A tyrosine on one helix of the target, a DUF5133 domain-containing protein from Streptomyces, lay against three framework side chains of the starting nanobody (VHH). Every structure and binding effect described here was computed, and none was measured.

Target sequence: MLLPDRNTVERLLRHYRTQEQSVLDGPCDLSVRRRFEDTAYTLCVLMGVRSTAEALVAAERYVATRASL

Starting nanobody: QVQLVESGGGLVQAGGSLKVSCAASGRTISNYTLAWFRQAPGKEREFVSGIRPGGSTLYADSVKGRFTISRDNTKNTVSLQMDSLKPEDTAVYYCAALKVDYDDDDVEIVTLYWGQGTQVTVSS

Structure prediction before any mutation:
Amino acid sequence: MLLPDRNTVERLLRHYRTQEQSVLDGPCDLSVRRRFEDTAYTLCVLMGVRSTAEALVAAERYVATRASL
Amino acid sequence: QVQLVESGGGLVQAGGSLKVSCAASGRTISNYTLAWFRQAPGKEREFVSGIRPGGSTLYADSVKGRFTISRDNTKNTVSLQMDSLKPEDTAVYYCAALKVDYDDDDVEIVTLYWGQGTQVTVSS
């Protein structure tokens, strides 16, 4: 299985955390909630995992792993 | 804008096979990652399979070895061949197309297009 681009995954994780905070901070329109859900589903596609919860864990680990060379 | 329309869903007995297809219109999707998701009643939508522009494939563990994703860029379609079907595979199957772009300010834009879904029912 080919590995996804680490920078893309890292940026998506940052977008997810920002969008999550916006949803949690109060009422938001449907488009904001839709973008939040779609960011999570995008991570599912990139990480090749079934659920959004698994995708976040996989993406966090992937971004945190660095080759020290 | 991309519009995605799934077809090929239906009723099949356990152990059987079924092929679902997704036709895109509005734009060529050859440079998109294409995917199938599914959602059973009362459950969250889940990733099933994906295929990148270069042809590399991804499968959720629960379908690996039974499902085969393919794309046909000349017909602007993605298909999912489903073999050895189980009642647990019963769901609405959604086609998805993923593009990652940047706007004029170098802000990343992620666009995920969805089809309307096609019902797959696997009877015991």

Positions were numbered sequentially along each chain, without an antibody numbering scheme. Binder F37, R45 and W114 surrounded that tyrosine, target Y41, while binder E46 and F47 met the target loop at R50. Each trial mutated the baseline, the best design up to that point.

Trial 1 was L98R in CDR3, where the leucine had rested on target T42. Computed for L98R: much weaker binding to the target. No reliable pose emerged, probably because a long, charged side chain could not settle against this largely uncharged stretch of helix.

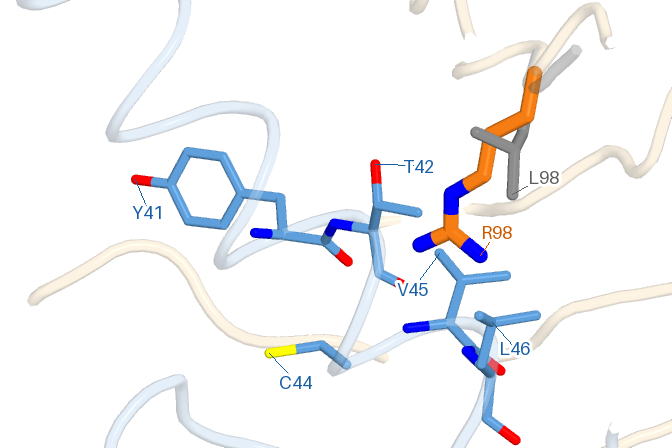
L98R overlaid on the earlier pose near target Y41, T42 and V45, with the old side chain gray, the new one orange and target residues blue. These views use one predicted model apiece and draw its polar contacts as dashes; the text follows the consensus of the predictions, so the two can differ.

Trial 2 was L58F in CDR2, where the leucine had touched target G48. If L58F were made, binding would probably be improved. The phenylalanine kept G48 and reached target V45, while binder A60 met target R50. Slightly broader nonpolar coverage may have helped in this setting. L58F entered the baseline.

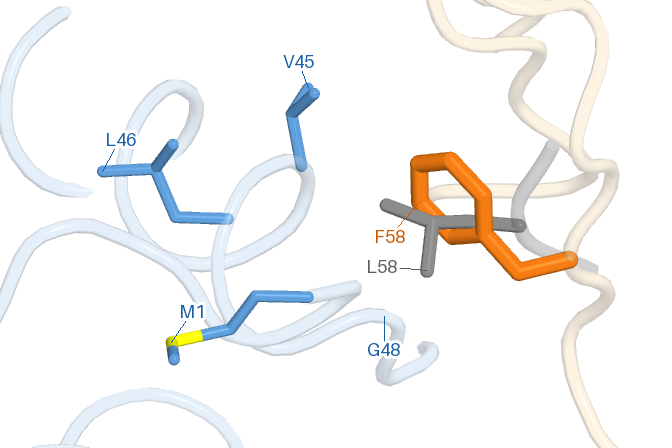
L58F near target M1, V45, L46 and G48.

Trial 3 was E108I in CDR3. In the baseline, the glutamate had a hydrogen bond to target T8 and a salt bridge to target R11, but lay near the like charge of target D5. Predicted binding after E108I improved. The isoleucine settled on target L12, and binder Y102 and D106 engaged R11, the latter through a salt bridge. The mutation apparently traded repulsion for hydrophobic contact without leaving R11 unpaired. It was carried forward.

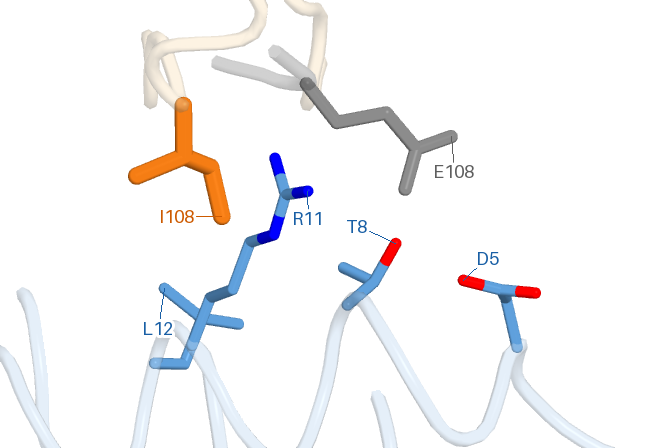
E108I among target D5, T8, R11 and L12.

Trial 4 was Y102T/D106S in CDR3. The tyrosine had hydrogen-bonded to target T8 and leaned on target R11, which the aspartate held by a salt bridge and a backbone hydrogen bond. After Y102T/D106S, the binder was predicted to hold on about as tightly as the baseline. T102 only grazed R11, and S106 had no lasting contact. These polar interactions may have been worth little in competition with water. The baseline stayed.

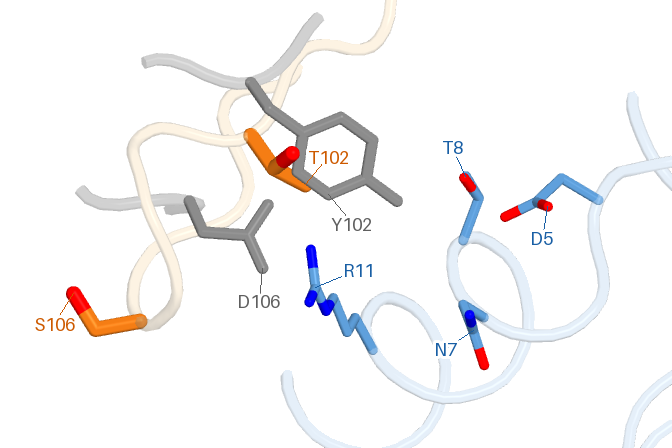
Y102T/D106S near target D5, N7, T8 and R11.

Trial 5 was L98W/Y102R. The leucine had covered target T42 and V45, and the tyrosine target T8 and R11. The call for L98W/Y102R was that predicted binding was far down. The complex could not be modelled with confidence. Tryptophan may have crowded the helix, or arginine may have repelled target R11, but this trial could not separate the two.

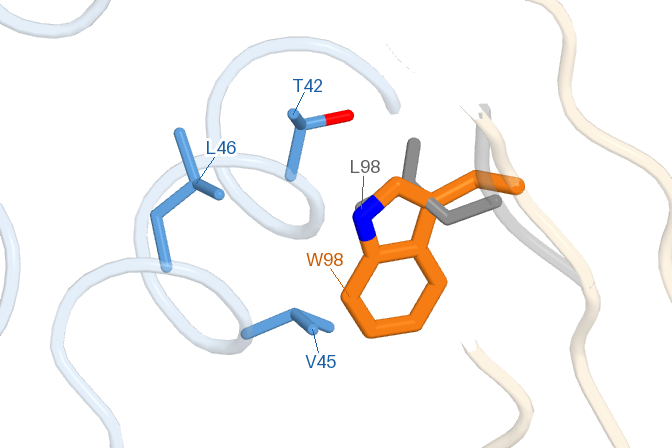
L98W overlaid on the earlier pose near target T42, V45 and L46.

Trial 6 was T33D/I108E. The CDR1 threonine had brushed target V45, and the isoleucine had lain on target L12. Under T33D/I108E, computed binding was far worse. D33 skimmed target V45 and L46, and E108 regained its salt bridge to target R11, while binder D106 lost its backbone hydrogen bond there. New contacts with target C44 and L46 did not compensate. Undoing trial 3 and placing a charge beside nonpolar residues could both have contributed.

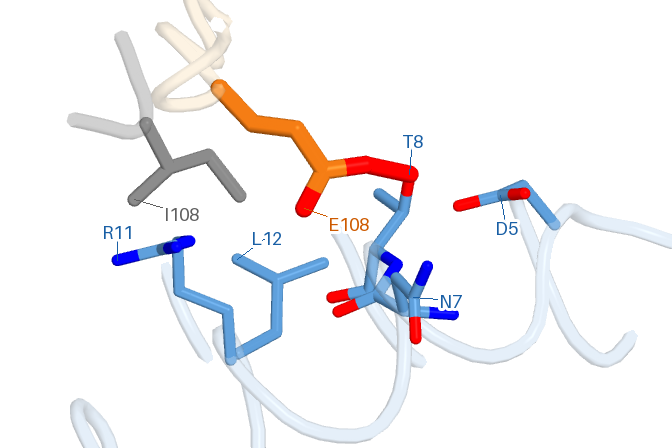
I108E among target D5, T8, R11 and L12.

Trial 7 was L112R in CDR3, where the leucine had lain against target D38. Computed for L112R: much weaker binding. Despite the nearby acid, no dependable pose was found. The position probably needed compact nonpolar packing more than an opposite charge.

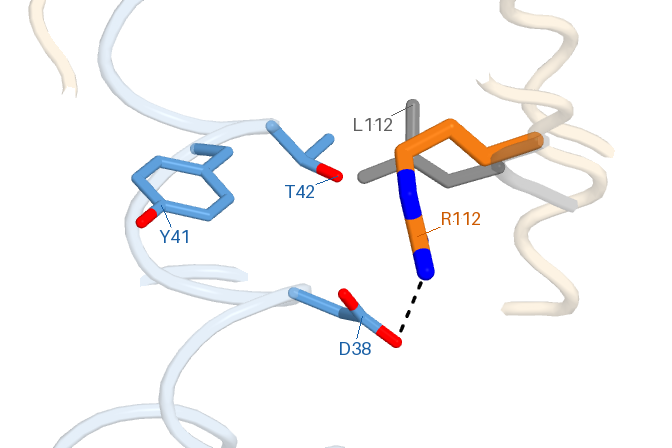
L112R near target D38, Y41 and T42.

Trial 8 was V100N in CDR3, where the valine had only light contact with target T8 and T42. If V100N were made, binding would probably be severely compromised. The asparagine also grazed target L12 and L46, and binder D106 lost its backbone hydrogen bond to target R11. These small shifts hardly explained so large a drop, although an amide between leucines may have been costly, or the valine may have supported the loop.

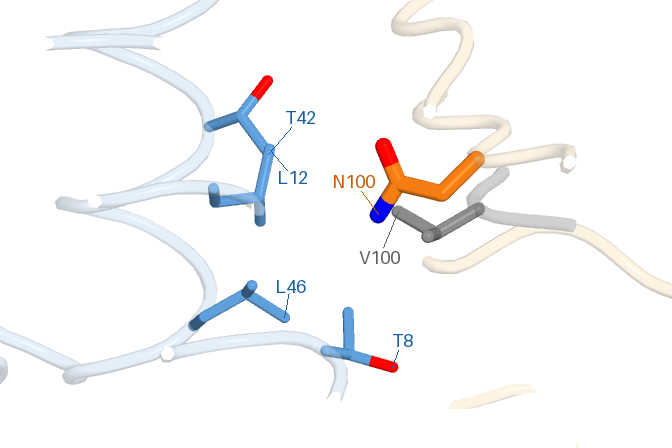
V100N among target T8, L12, T42 and L46.

Trial 9 was L112H, again replacing the leucine on target D38. Modelled binding after L112H deteriorated. The histidine touched target D38 and Y41 and hydrogen-bonded to target T42, but binder L98 and V110 both lost their packing on T42. The polar ring seemed to displace more useful contacts than it supplied.

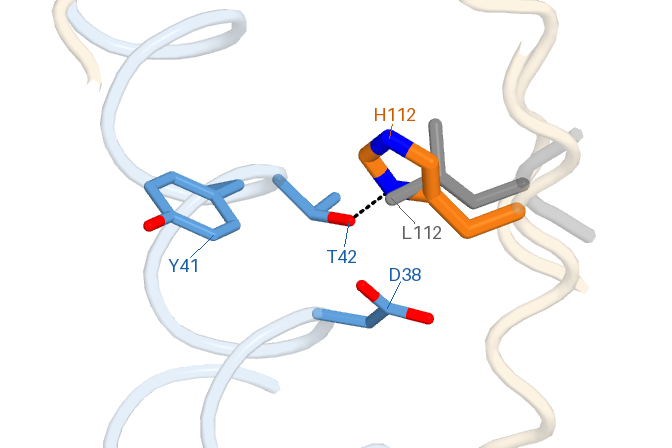
L112H near target D38, Y41 and T42.

Trial 10 was V107D/V110Y in CDR3. V107 had no persistent partner, and V110 had rested on target T42. After V107D/V110Y, the binder was expected to hold on more tightly than the baseline. D107 hydrogen-bonded to target H15. Y110 spread across target L12, H15, R35 and T39, with hydrogen bonds to Q19 and T39 and a backbone-mediated one to R35. Binder L112 also reached target Y41. A ring with a polar tip plausibly suited this mixed surface, though the gain could not be assigned to either mutation. Both joined the baseline.

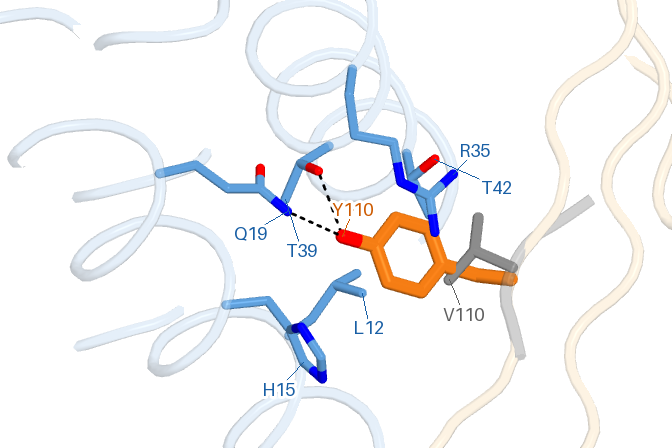
V110Y among target L12, H15, Q19, R35, T39 and T42.

Trial 11 was D106Y, replacing the aspartate paired with target R11. The computed call for D106Y was that binding was flat. The salt bridge disappeared, the backbone hydrogen bond survived, and binder I108 picked up target T8. As in trial 4, the charge pair looked dispensable. The baseline kept D106.

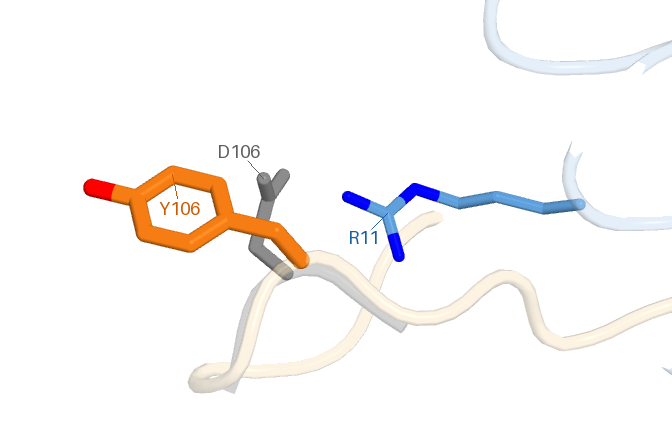
D106Y beside target R11.

Trial 12 was L98I/Y110W. The leucine had covered target T42 and V45, and the tyrosine had spanned target L12, H15, Q19, R35 and T39. Under L98I/Y110W, predicted binding was worse. I98 retained only V45. W110 kept the packing and added T42, but lacked the hydrogen bonds to Q19 and T39. Binder R52 also lost its hydrogen bond to target L2, and binder L112 left target Y41. The altered branching, the missing hydroxyl or both may have been responsible.

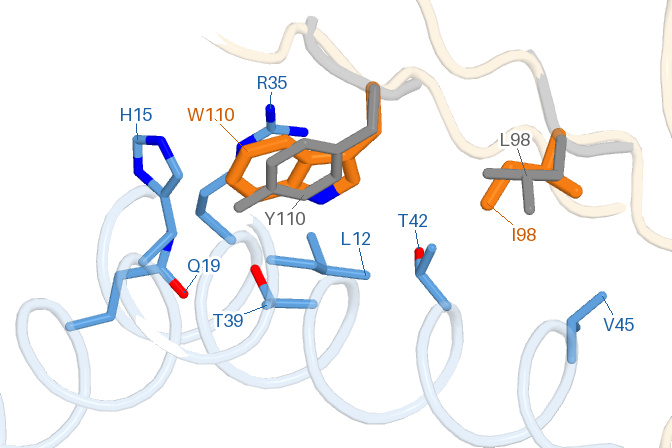
L98I/Y110W near target L12, Q19, T39, T42 and V45.

Trial 13 was F58S, removing the ring from target V45 and G48. Computed for F58S: essentially unaltered binding. The serine merely brushed G48. The benefit seen in trial 2 may have mattered less once CDR3 had changed. The baseline retained F58.

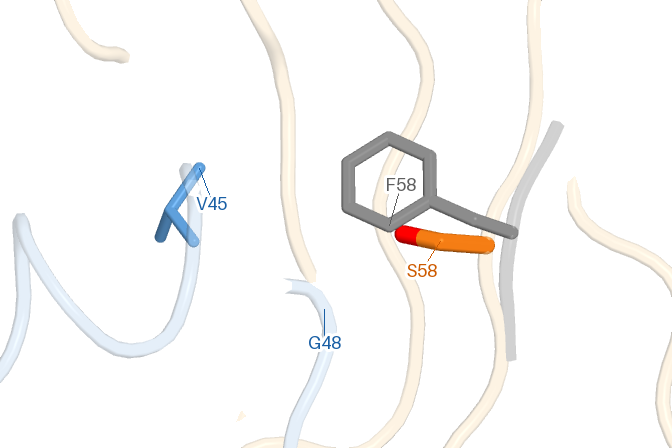
F58S near target V45 and G48.

Trial 14 was Y110E, replacing the tyrosine that reached from target L12 to R35. If Y110E were made, binding would probably be compromised. The glutamate touched target L12 and hydrogen-bonded to T39, but lost H15, Q19 and R35, while binder L112 came off target Y41. Polar bonding apparently could not substitute for the tyrosine's breadth and reach.

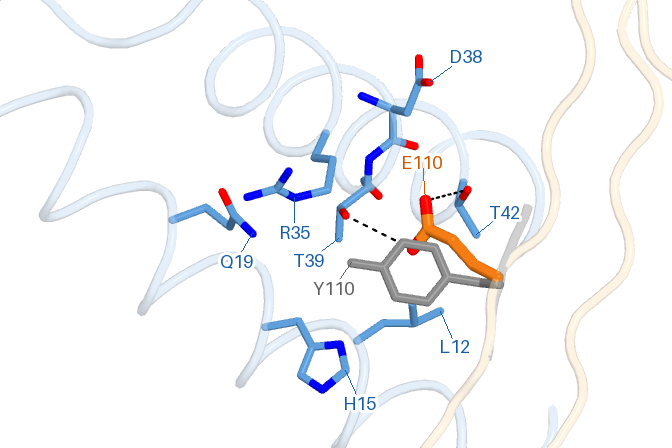
Y110E among target L12, H15, Q19, R35 and T39.

Trial 15 was F58L, restoring the starting residue in place of the ring on target V45 and G48. Predicted binding after F58L remained comparable. The leucine touched only G48, and binder I108 gained target T8. This again suggested that the V45 contact had become optional at this position. The baseline was unchanged.

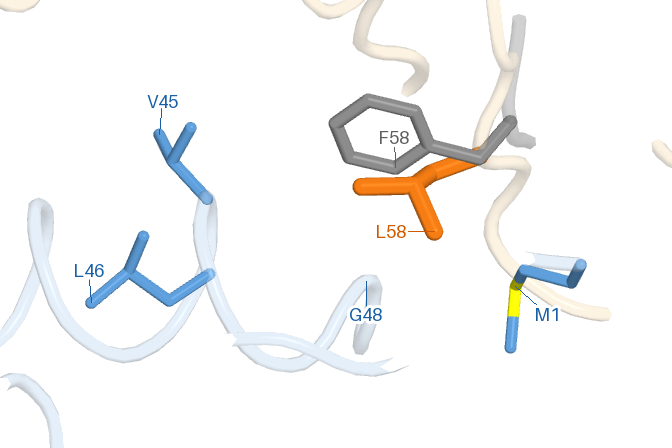
F58L near target M1, V45, L46 and G48.

Trial 16 was R52F/F58S in CDR2. The arginine had lain on target L2 and hydrogen-bonded to its backbone, and the phenylalanine had covered target V45 and G48. After R52F/F58S, the modelled binder held on about as tightly as the baseline. F52 packed against target L46, S58 grazed target M1 and G48, and binder A35 met target V45. New nonpolar contacts may have offset those lost. Neither mutation was kept.

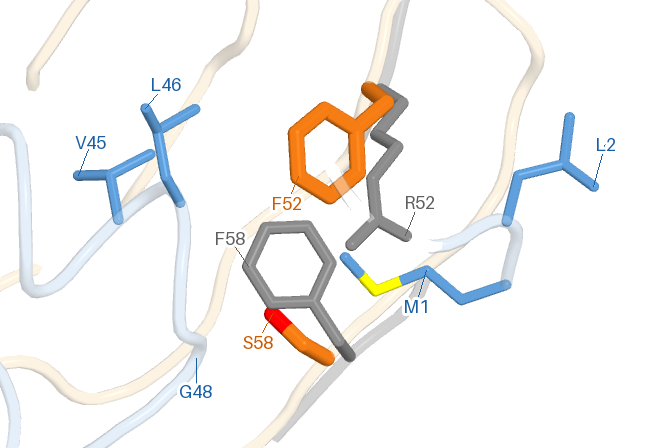
R52F/F58S near target M1, L2, V45, L46 and G48.

Trial 17 was L98W alone, replacing the leucine on target T42 and V45. The call for L98W was that expected binding was sharply down. No trustworthy pose was obtained. Tryptophan was therefore damaging even without the Y102R of trial 5, most likely because it was too bulky.

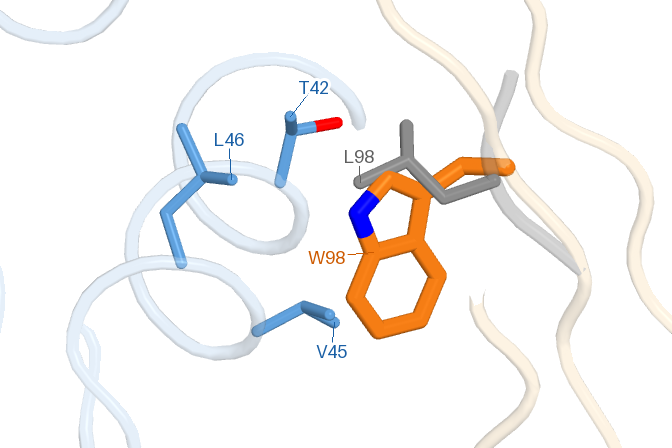
L98W overlaid on the earlier pose near target T42, V45 and L46.

Trial 18 was Y110G/L112E. The tyrosine had spanned target L12, H15, Q19, R35 and T39, and the leucine had rested on target D38 and Y41. Under Y110G/L112E, computed binding was far worse, and the pose was left uncertain. Glycine removed a broad contact and glutamate presumably placed like charge beside D38, so either could have done the harm.

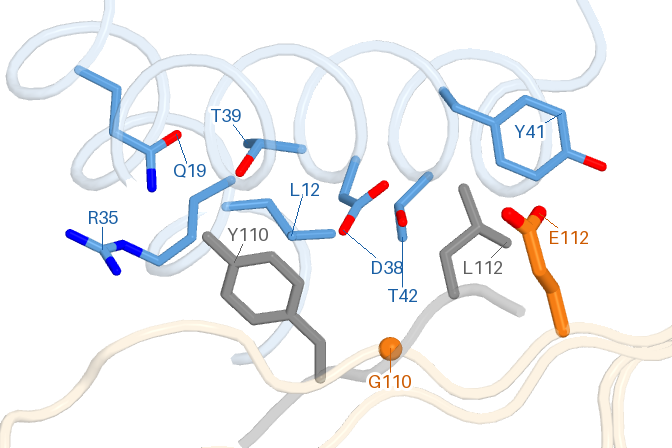
Y110G/L112E near target Q19, R35, D38, T39 and Y41.

The best design was the baseline set in trial 10, carrying L58F/V107D/E108I/V110Y. It had a confidently modelled interface and was predicted to bind far better than the start.

Final nanobody: QVQLVESGGGLVQAGGSLKVSCAASGRTISNYTLAWFRQAPGKEREFVSGIRPGGSTFYADSVKGRFTISRDNTKNTVSLQMDSLKPEDTAVYYCAALKVDYDDDDDIIYTLYWGQGTQVTVSS

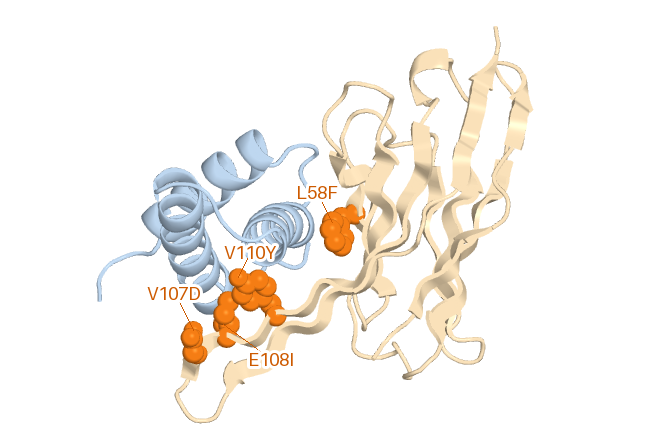
The final complex, with the target pale blue, the binder pale orange and side chains that differ from the start as orange spheres.

Overall, the predictions favored well-fitted, mostly nonpolar CDR3 side chains against the target helices. These were leucine at binder 98 on target T42 and V45, valine at 100, isoleucine at 108 by target L12, and leucine at 112 on target D38 and Y41. At binder 110 they favored tyrosine, which combined packing with hydrogen bonds to target Q19 and T39 and arrived together with D107 on target H15. Binder F37, R45, E46, F47 and W114 held the region from target D38 to R50 in both the starting and final designs, but were never varied. Binder 52, 58, 102 and 106 tolerated some change. The predictions argued against bulk or charge at 98, polar replacements at 100 and 112, losing the tyrosine at 110, and an acid at 108 near target D5.